The target is a Helitron helicase-like domain-containing protein from Araneus ventricosus.

Target sequence: MQGFLEGDQHWYDTLNETIQTRAPFQLRLLFATICGFGKVNNIPELWFRYKDALSEDFVRQYSEDSGPQYALAEIEEFLKYYNSNS

Starting minibinder: NPRLRRLRGDVKDYEIMIRIGKDKKADVKASGDPKAAKKLRNINRFLARSKGERKKYAFKEKEAVKEAKAKGESLQ

Modelled complex:
């Protein structure tokens, strides 16, 4: 009955399929959708696995140290939108 | 054809987002959550936007296929 434990393997499969051909912005939008509406058991593990792909443009624009922080900020803005009142 | 591949990827990503949103909507409807009405409004807004974006990119992809055919370019 592994489905009751809500394993994250299908999220990894989804992100692995998209990572090779999508721009980082589109990946962040999809990642935010998964985190905001999906059933994710281990969000930190999902983030750490895809951090580089999610941050690629910001790392290039800013730095290795701050790029991921900008990526997280954008993902958080999408999540705020999903949970906004009205 | 890079433009066609980009447009097809966009359509597919919005299809994934729509499926995720629909699954969440079913869960919220079944949940008995006292905040279900607010959550459903947020999900319905998200679904309406995602479906609109999918339609936009699907239309652009069909137009790009017609243009590629007219120019003798790859359809892949």
């Amino acid at each position: 009955m592994q489905g009751f434990l809500e394993g994250d393997q299908h999220w990894y499969d989804t992100l692995n399929e998209t990572i090779q051909t999508r721009a980082p912005f589109q990946l962040r939008l999809l990642f935010a959708t998964i985190c905001g509406f999906g059933k994710v058991n281990n969000i930190p593990e999902l983030w750490f696995r895809y951090k580089d792909a999610l941050s690629e443009d910001f790392v290039r624009q800013y730095s290795e140290d701050s790029g991921p922080q900008y990526a997280l900020a954008e993902i958080e803005e999408f999540l705020k939108y999903y949970n906004s009142n009205s | 054809n890079p433009r066609l591949r980009r447009l097809r990827g966009d359509v597919k990503d919005y299809e994934i987002m729509i499926r995720i949103g629909k699954d969440k909507k079913a869960d919220v409807k079944a949940s008995g959550d006292p905040k279900a009405a607010k959550k459903l409004r947020n999900i319905n807004r998200f679904l309406a936007r995602s479906k609109g974006e999918r339609k936009k990119y699907a239309f652009k992809e069909k137009e790009a296929v017609k243009e590629a055919k007219a120019k003798g370019e790859s359809l892949q």

All structures and binding effects here are computed, not measured.

Problem: What happens with tryptophan in place of the binder's Met17?

Solution: The modelled interaction gets far weaker. Met17 rests against the target's Leu29 and Thr33, whereas the variant cannot be placed with confidence. A rigid double ring may not fit where flexible methionine does. The starting design remains the parent, the best so far and the basis for the next round.

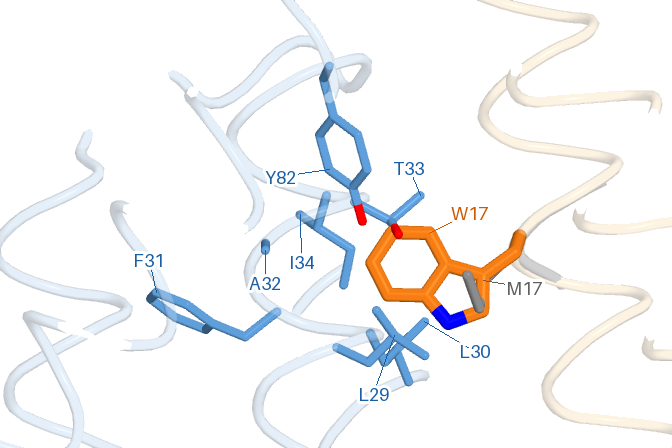
Tryptophan (orange) in place of Met17 (gray), laid onto the parent's pose near target Leu29 and Thr33 (blue). In every panel, a dashed line is a polar contact in that particular model; the text follows the consensus of the predictions, so the two can differ.

Problem: How does the binder fare with glutamine in place of Lys38 and histidine in place of Phe46, both in its second helix?

Solution: The modelled interaction strengthens, and this becomes the parent. Gln38 keeps lysine's hydrogen bond and packing with target Asn85. His46 still lies against target Thr33 and Phe37 but loses Tyr82. Elsewhere, binder Tyr14 gains target Gln26 and binder Met17 gains target Leu30, so the first helix may sit better. Neither replacement can be credited alone.

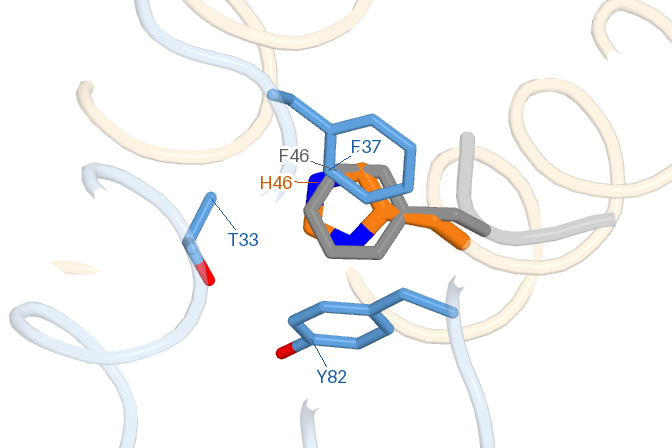
Histidine in place of Phe46, with target Thr33, Phe37 and Tyr82.

Problem: What follows from lysine in place of Ile16 and phenylalanine in place of Arg49?

Solution: A much weaker modelled interaction, with no reliable pose. In the parent, Ile16 packs against target Thr14, and Arg49 only grazes target Leu29. Trading that packing for a charge could be costly, but the new ring may also be responsible.

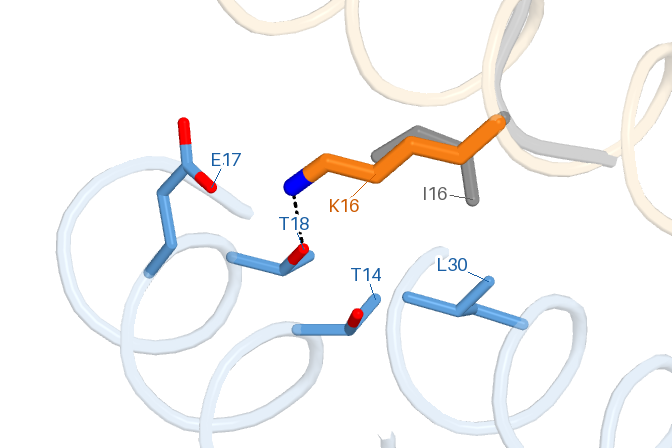
Lysine in place of Ile16, near target Thr14 and Glu17.

Problem: What does aspartate in place of Arg49 do?

Solution: It strengthens the modelled interaction and is carried forward. Where arginine brushed target Leu29, Asp49 forms a hydrogen bond to target Tyr81. A short carboxylate is plausibly a good partner for the tyrosine hydroxyl.

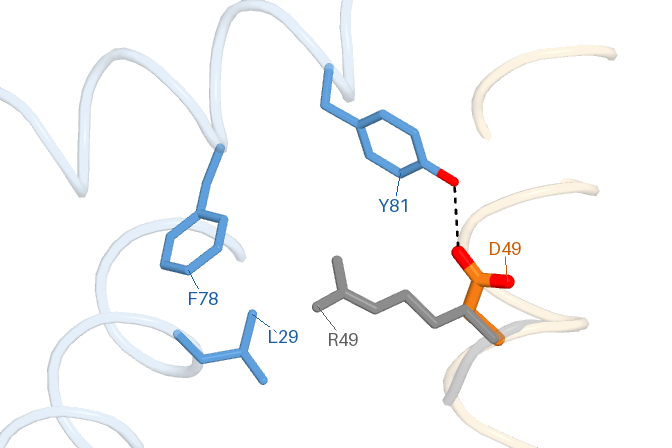
Aspartate in place of Arg49, with target Leu29, Phe78 and Tyr81.

Problem: How does tyrosine in place of Arg45, in the second helix, compare with the parent?

Solution: The modelled interaction is far weaker. Arg45 packs against target Tyr81 and hydrogen-bonds to its backbone, its side chain and Ser84. Tyr45 holds no lasting contact, probably because it lacks arginine's flexible reach and multiple hydrogen-bond donors.

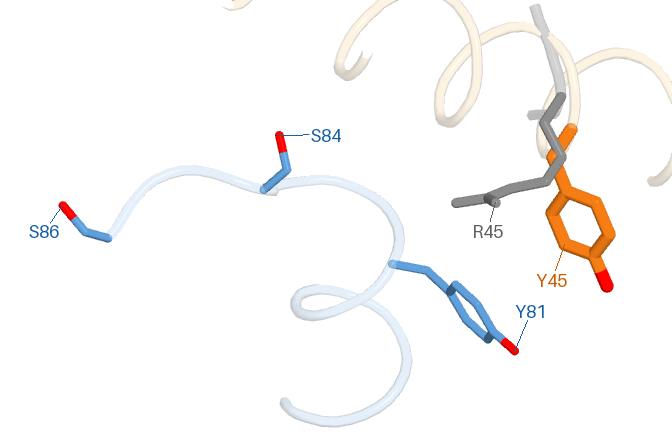
Tyrosine in place of Arg45, near target Tyr81 and Ser84.

Problem: What comes of asparagine in place of Asp10, in the first helix?

Solution: The modelled interaction gets stronger, giving a new parent. Aspartate skims target Arg22 and Gln26, and asparagine skims only Gln26. The replacement removes a charge with little change of shape, but these faint contacts do not explain the gain.

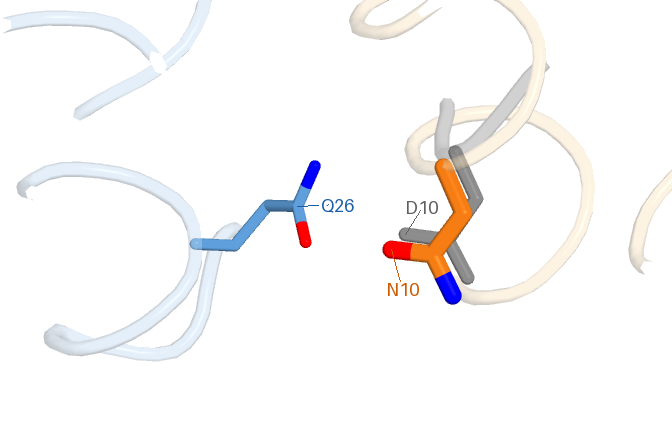
Asparagine in place of Asp10, beside target Gln26.

Problem: What is the effect of glutamine in place of Arg6 and leucine in place of Glu73?

Solution: The modelled interaction stays about level, and the parent stands. Neither the first-helix position 6 nor the loop position 73 holds the target, before or after. Binder Arg45 picks up a hydrogen bond to target Ser84, without evident benefit.

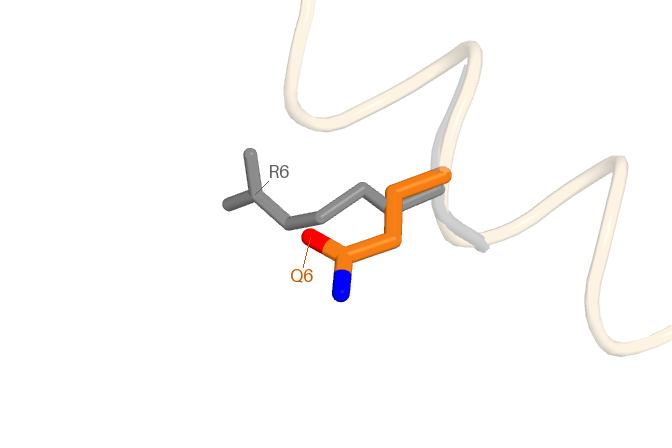
Glutamine in place of Arg6, with no target residue close enough to draw.

Problem: How does the first helix respond to leucine in place of Tyr14?

Solution: The modelled interaction weakens sharply. Tyr14 lies against target Gln26 and Leu29, while leucine keeps steady contact with neither, perhaps being too short. A hydrogen bond gained between binder Arg45 and target Ser84 does not compensate.

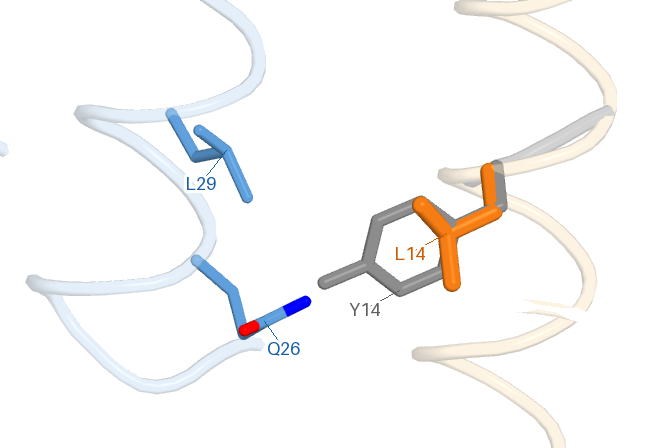
Leucine in place of Tyr14, with target Gln26 and Leu29.

Problem: What about lysine in place of Tyr14?

Solution: The modelled interaction is weaker than the parent's, though the drop is smaller than with leucine. Lysine just reaches target Leu29 and misses Gln26, and binder Met17 loses target Leu30. Its slender chain seems a poor substitute for the ring's broad surface.

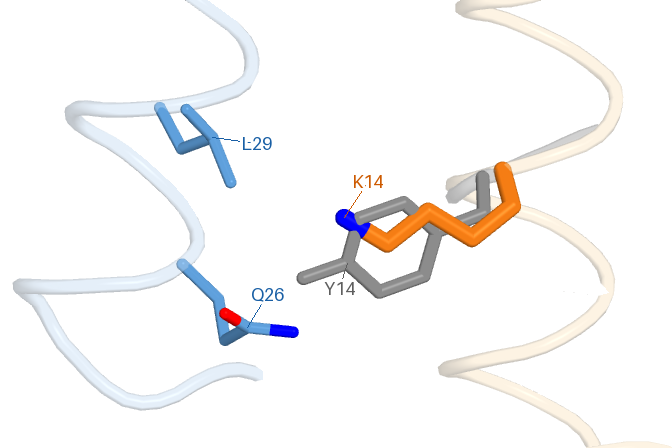
Lysine in place of Tyr14, with target Gln26 and Leu29.

Problem: What results from phenylalanine in place of Met17 and lysine in place of Ile20?

Solution: The modelled interaction becomes far weaker, and no dependable pose emerges. In the parent, Met17 covers target Leu29, Leu30 and Thr33, while Ile20 nestles among target Trp11, Thr33, Ile34 and Phe37. A stiff ring or a charge could each disrupt this largely nonpolar patch, and the round cannot separate them.

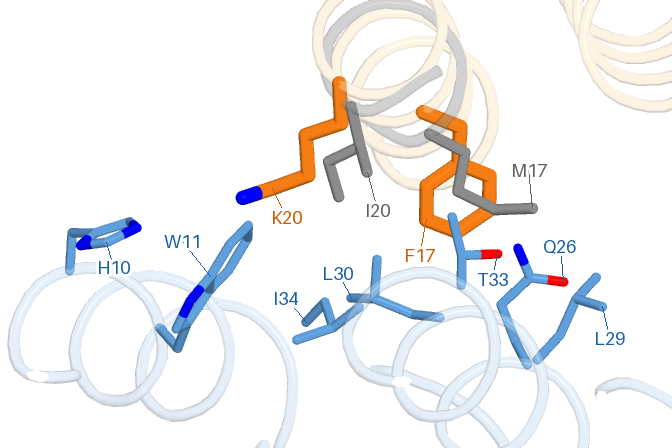
Phenylalanine in place of Met17 and lysine in place of Ile20, laid onto the parent's pose near target Trp11, Leu29, Leu30, Thr33 and Ile34.

Problem: What does isoleucine in place of Leu40 do?

Solution: It leaves the modelled interaction essentially unchanged. Neither side chain at this second-helix position has a steady hold on the target, and the two are chemically similar. Leu40 stays.

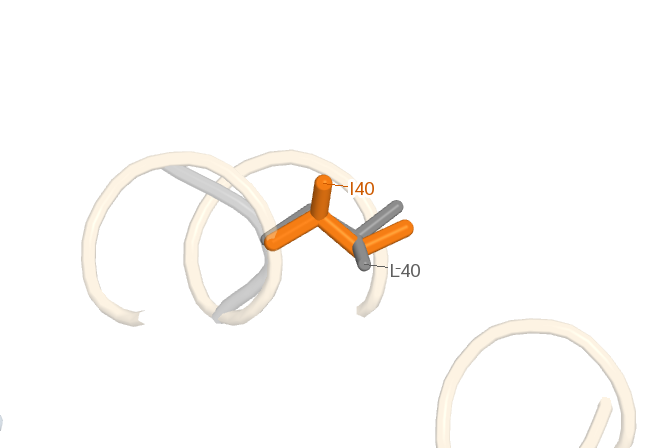
Isoleucine in place of Leu40, with no target residue close enough to draw.

Problem: How does the binder fare with tyrosine in place of Asn10 and tryptophan in place of Asp49?

Solution: Its modelled interaction gets much weaker. Tyr10 packs against target Arg22 and Gln26, more than asparagine managed, and Trp49 against target Leu29. However, the hydrogen bond from position 49 to target Tyr81 disappears, and binder Tyr14 loses Leu29. The new rings may displace better contacts, though their separate effects are unknown.

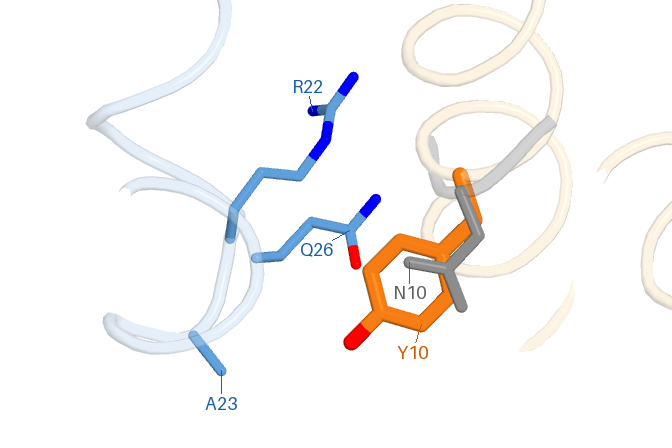
Tyrosine in place of Asn10, with target Arg22, Ala23 and Gln26.

Problem: What happens with glycine in place of Ile43?

Solution: The modelled interaction weakens greatly, leaving the pose uncertain. Ile43 presses against target Phe37. Glycine has no side chain to do so and may also loosen the second helix.

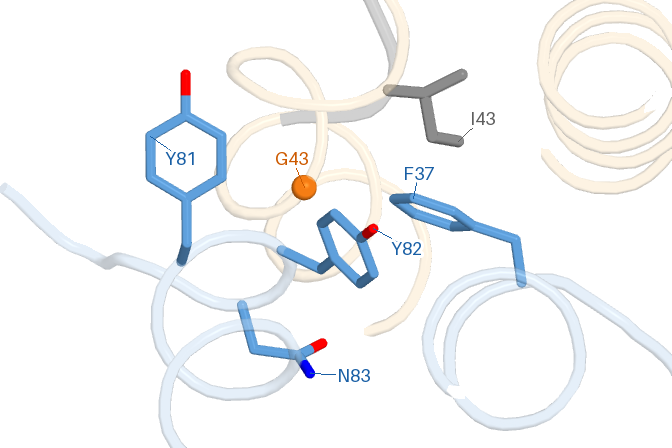
Glycine in place of Ile43, laid onto the parent's pose near target Phe37 and Tyr82.

Problem: What does glutamine in place of Arg6 do by itself?

Solution: The modelled interaction hardly moves, so the parent is kept. Neither residue engages the target steadily, suggesting that this charge matters little.

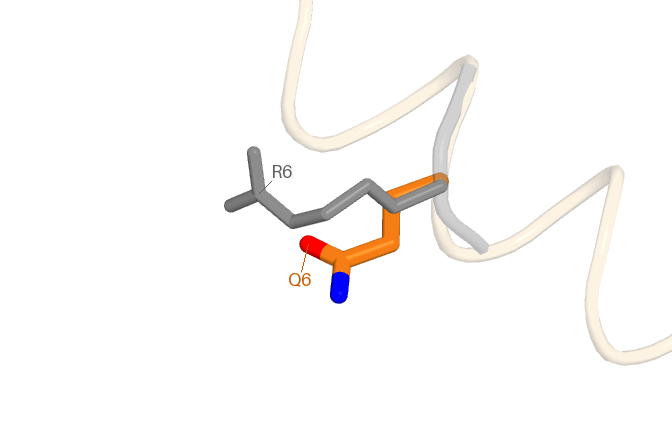
Glutamine in place of Arg6, with no target residue close enough to draw.

Problem: How does arginine in place of Tyr14 compare?

Solution: The modelled interaction is about as strong as before, and Tyr14 is retained. Arginine trades packing against target Gln26 and Leu29 for a hydrogen bond to Gln26, while binder Met17 loses target Leu30. Unlike leucine and lysine, it still engages Gln26, which may be what this position needs.

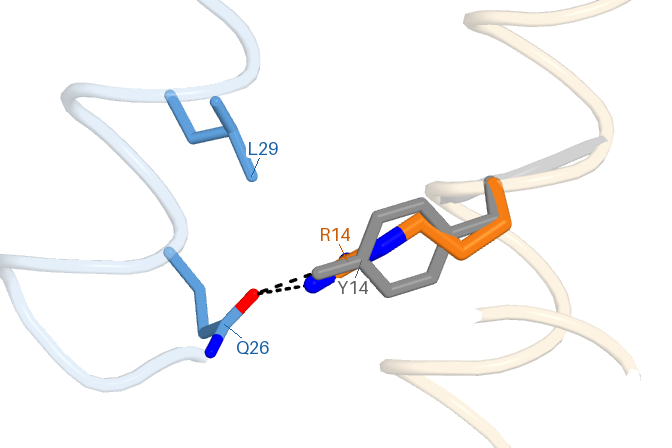
Arginine in place of Tyr14, with target Gln26 and Leu29.

Problem: What follows from isoleucine in place of both Leu40 and Leu47?

Solution: There is no real change in the modelled interaction, and the parent stays. Neither position makes lasting target contact with either side chain. Binder Asp13 gains packing against target Gln26, and binder Arg45 a hydrogen bond to target Ser84, to no clear advantage.

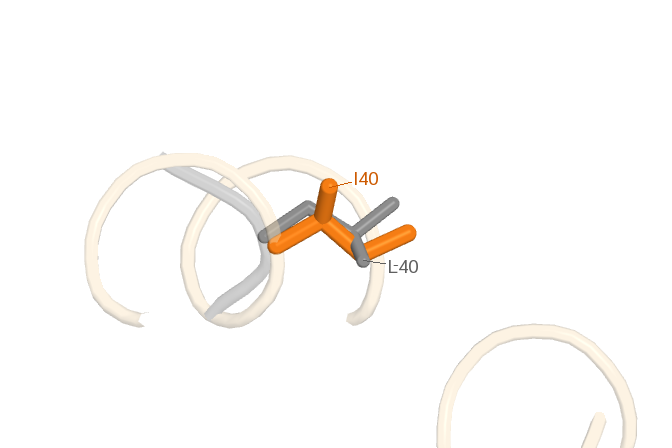
Isoleucine in place of Leu40, with no target residue close enough to draw.

Problem: What comes of isoleucine in place of Arg45?

Solution: The modelled interaction gets far weaker. Isoleucine still packs against target Tyr81 but cannot replace arginine's hydrogen bond to that residue's backbone. Binder Asn42 also loses its bond to the target's Ser84 backbone, although binder Gln38 gains one to the Asn85 backbone. Together with the tyrosine result, this suggests that arginine's hydrogen bonding matters here.

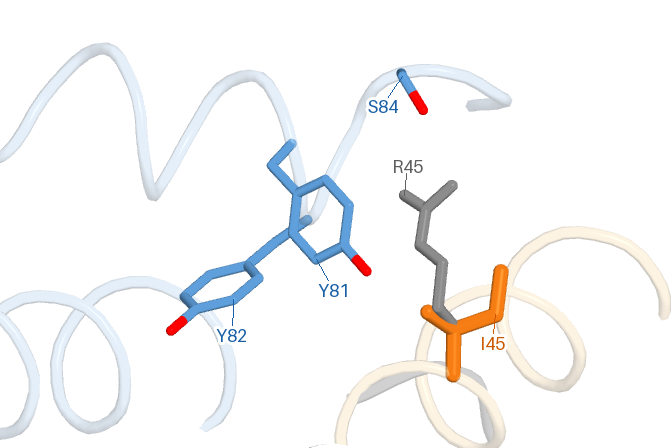
Isoleucine in place of Arg45, with target Tyr81, Tyr82 and Ser84.

The best design overall carries Asn10, Gln38, His46 and Asp49. Its modelled interaction is far stronger than the starting design's, and its interface is predicted with confidence.

Final sequence: NPRLRRLRGNVKDYEIMIRIGKDKKADVKASGDPKAAQKLRNINRHLADSKGERKKYAFKEKEAVKEAKAKGESLQ

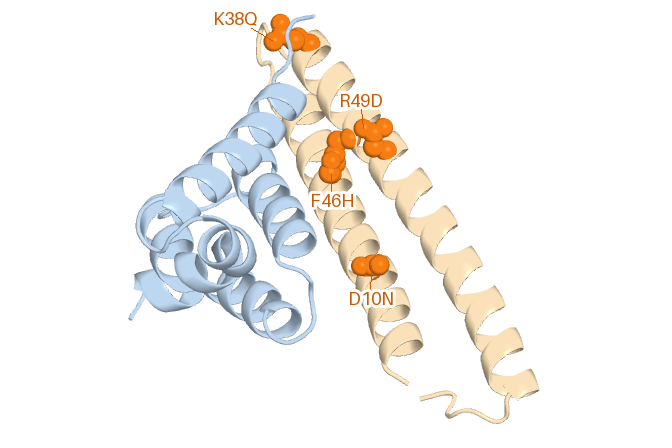
The final complex, with the target pale blue, the binder pale orange and the changed side chains as orange spheres.

The predictions favor a nonpolar center of moderately sized side chains: binder Met17 against target Leu29, Leu30 and Thr33, and binder Ile20 and Ile43 against target Phe37 and its surroundings. Binder Ile16 and His46 add packing, though neither was tested alone. Position 14 does best with a side chain that engages target Gln26, either tyrosine or arginine.

Around this center they favor polar groups: binder Arg45 and Asp49 hydrogen-bonding to target Tyr81, and neutral asparagine over aspartate at position 10. Binder Gln38 and Asn42 bond to the target's C-terminal residues. Salt bridges from binder Lys12, Asp13 and Asp27 to target Glu17, Arg22 and Lys39 persist but were never tested.

The predictions argue against tryptophan at binder position 17, leucine or lysine at 14, glycine at 43, and tyrosine or isoleucine at 45. Lysine at 16 or 20 and rings at 10 or 49 are suspect, but appeared only in paired replacements. The replacements tried at 6, 40, 47 and 73 make little predicted difference.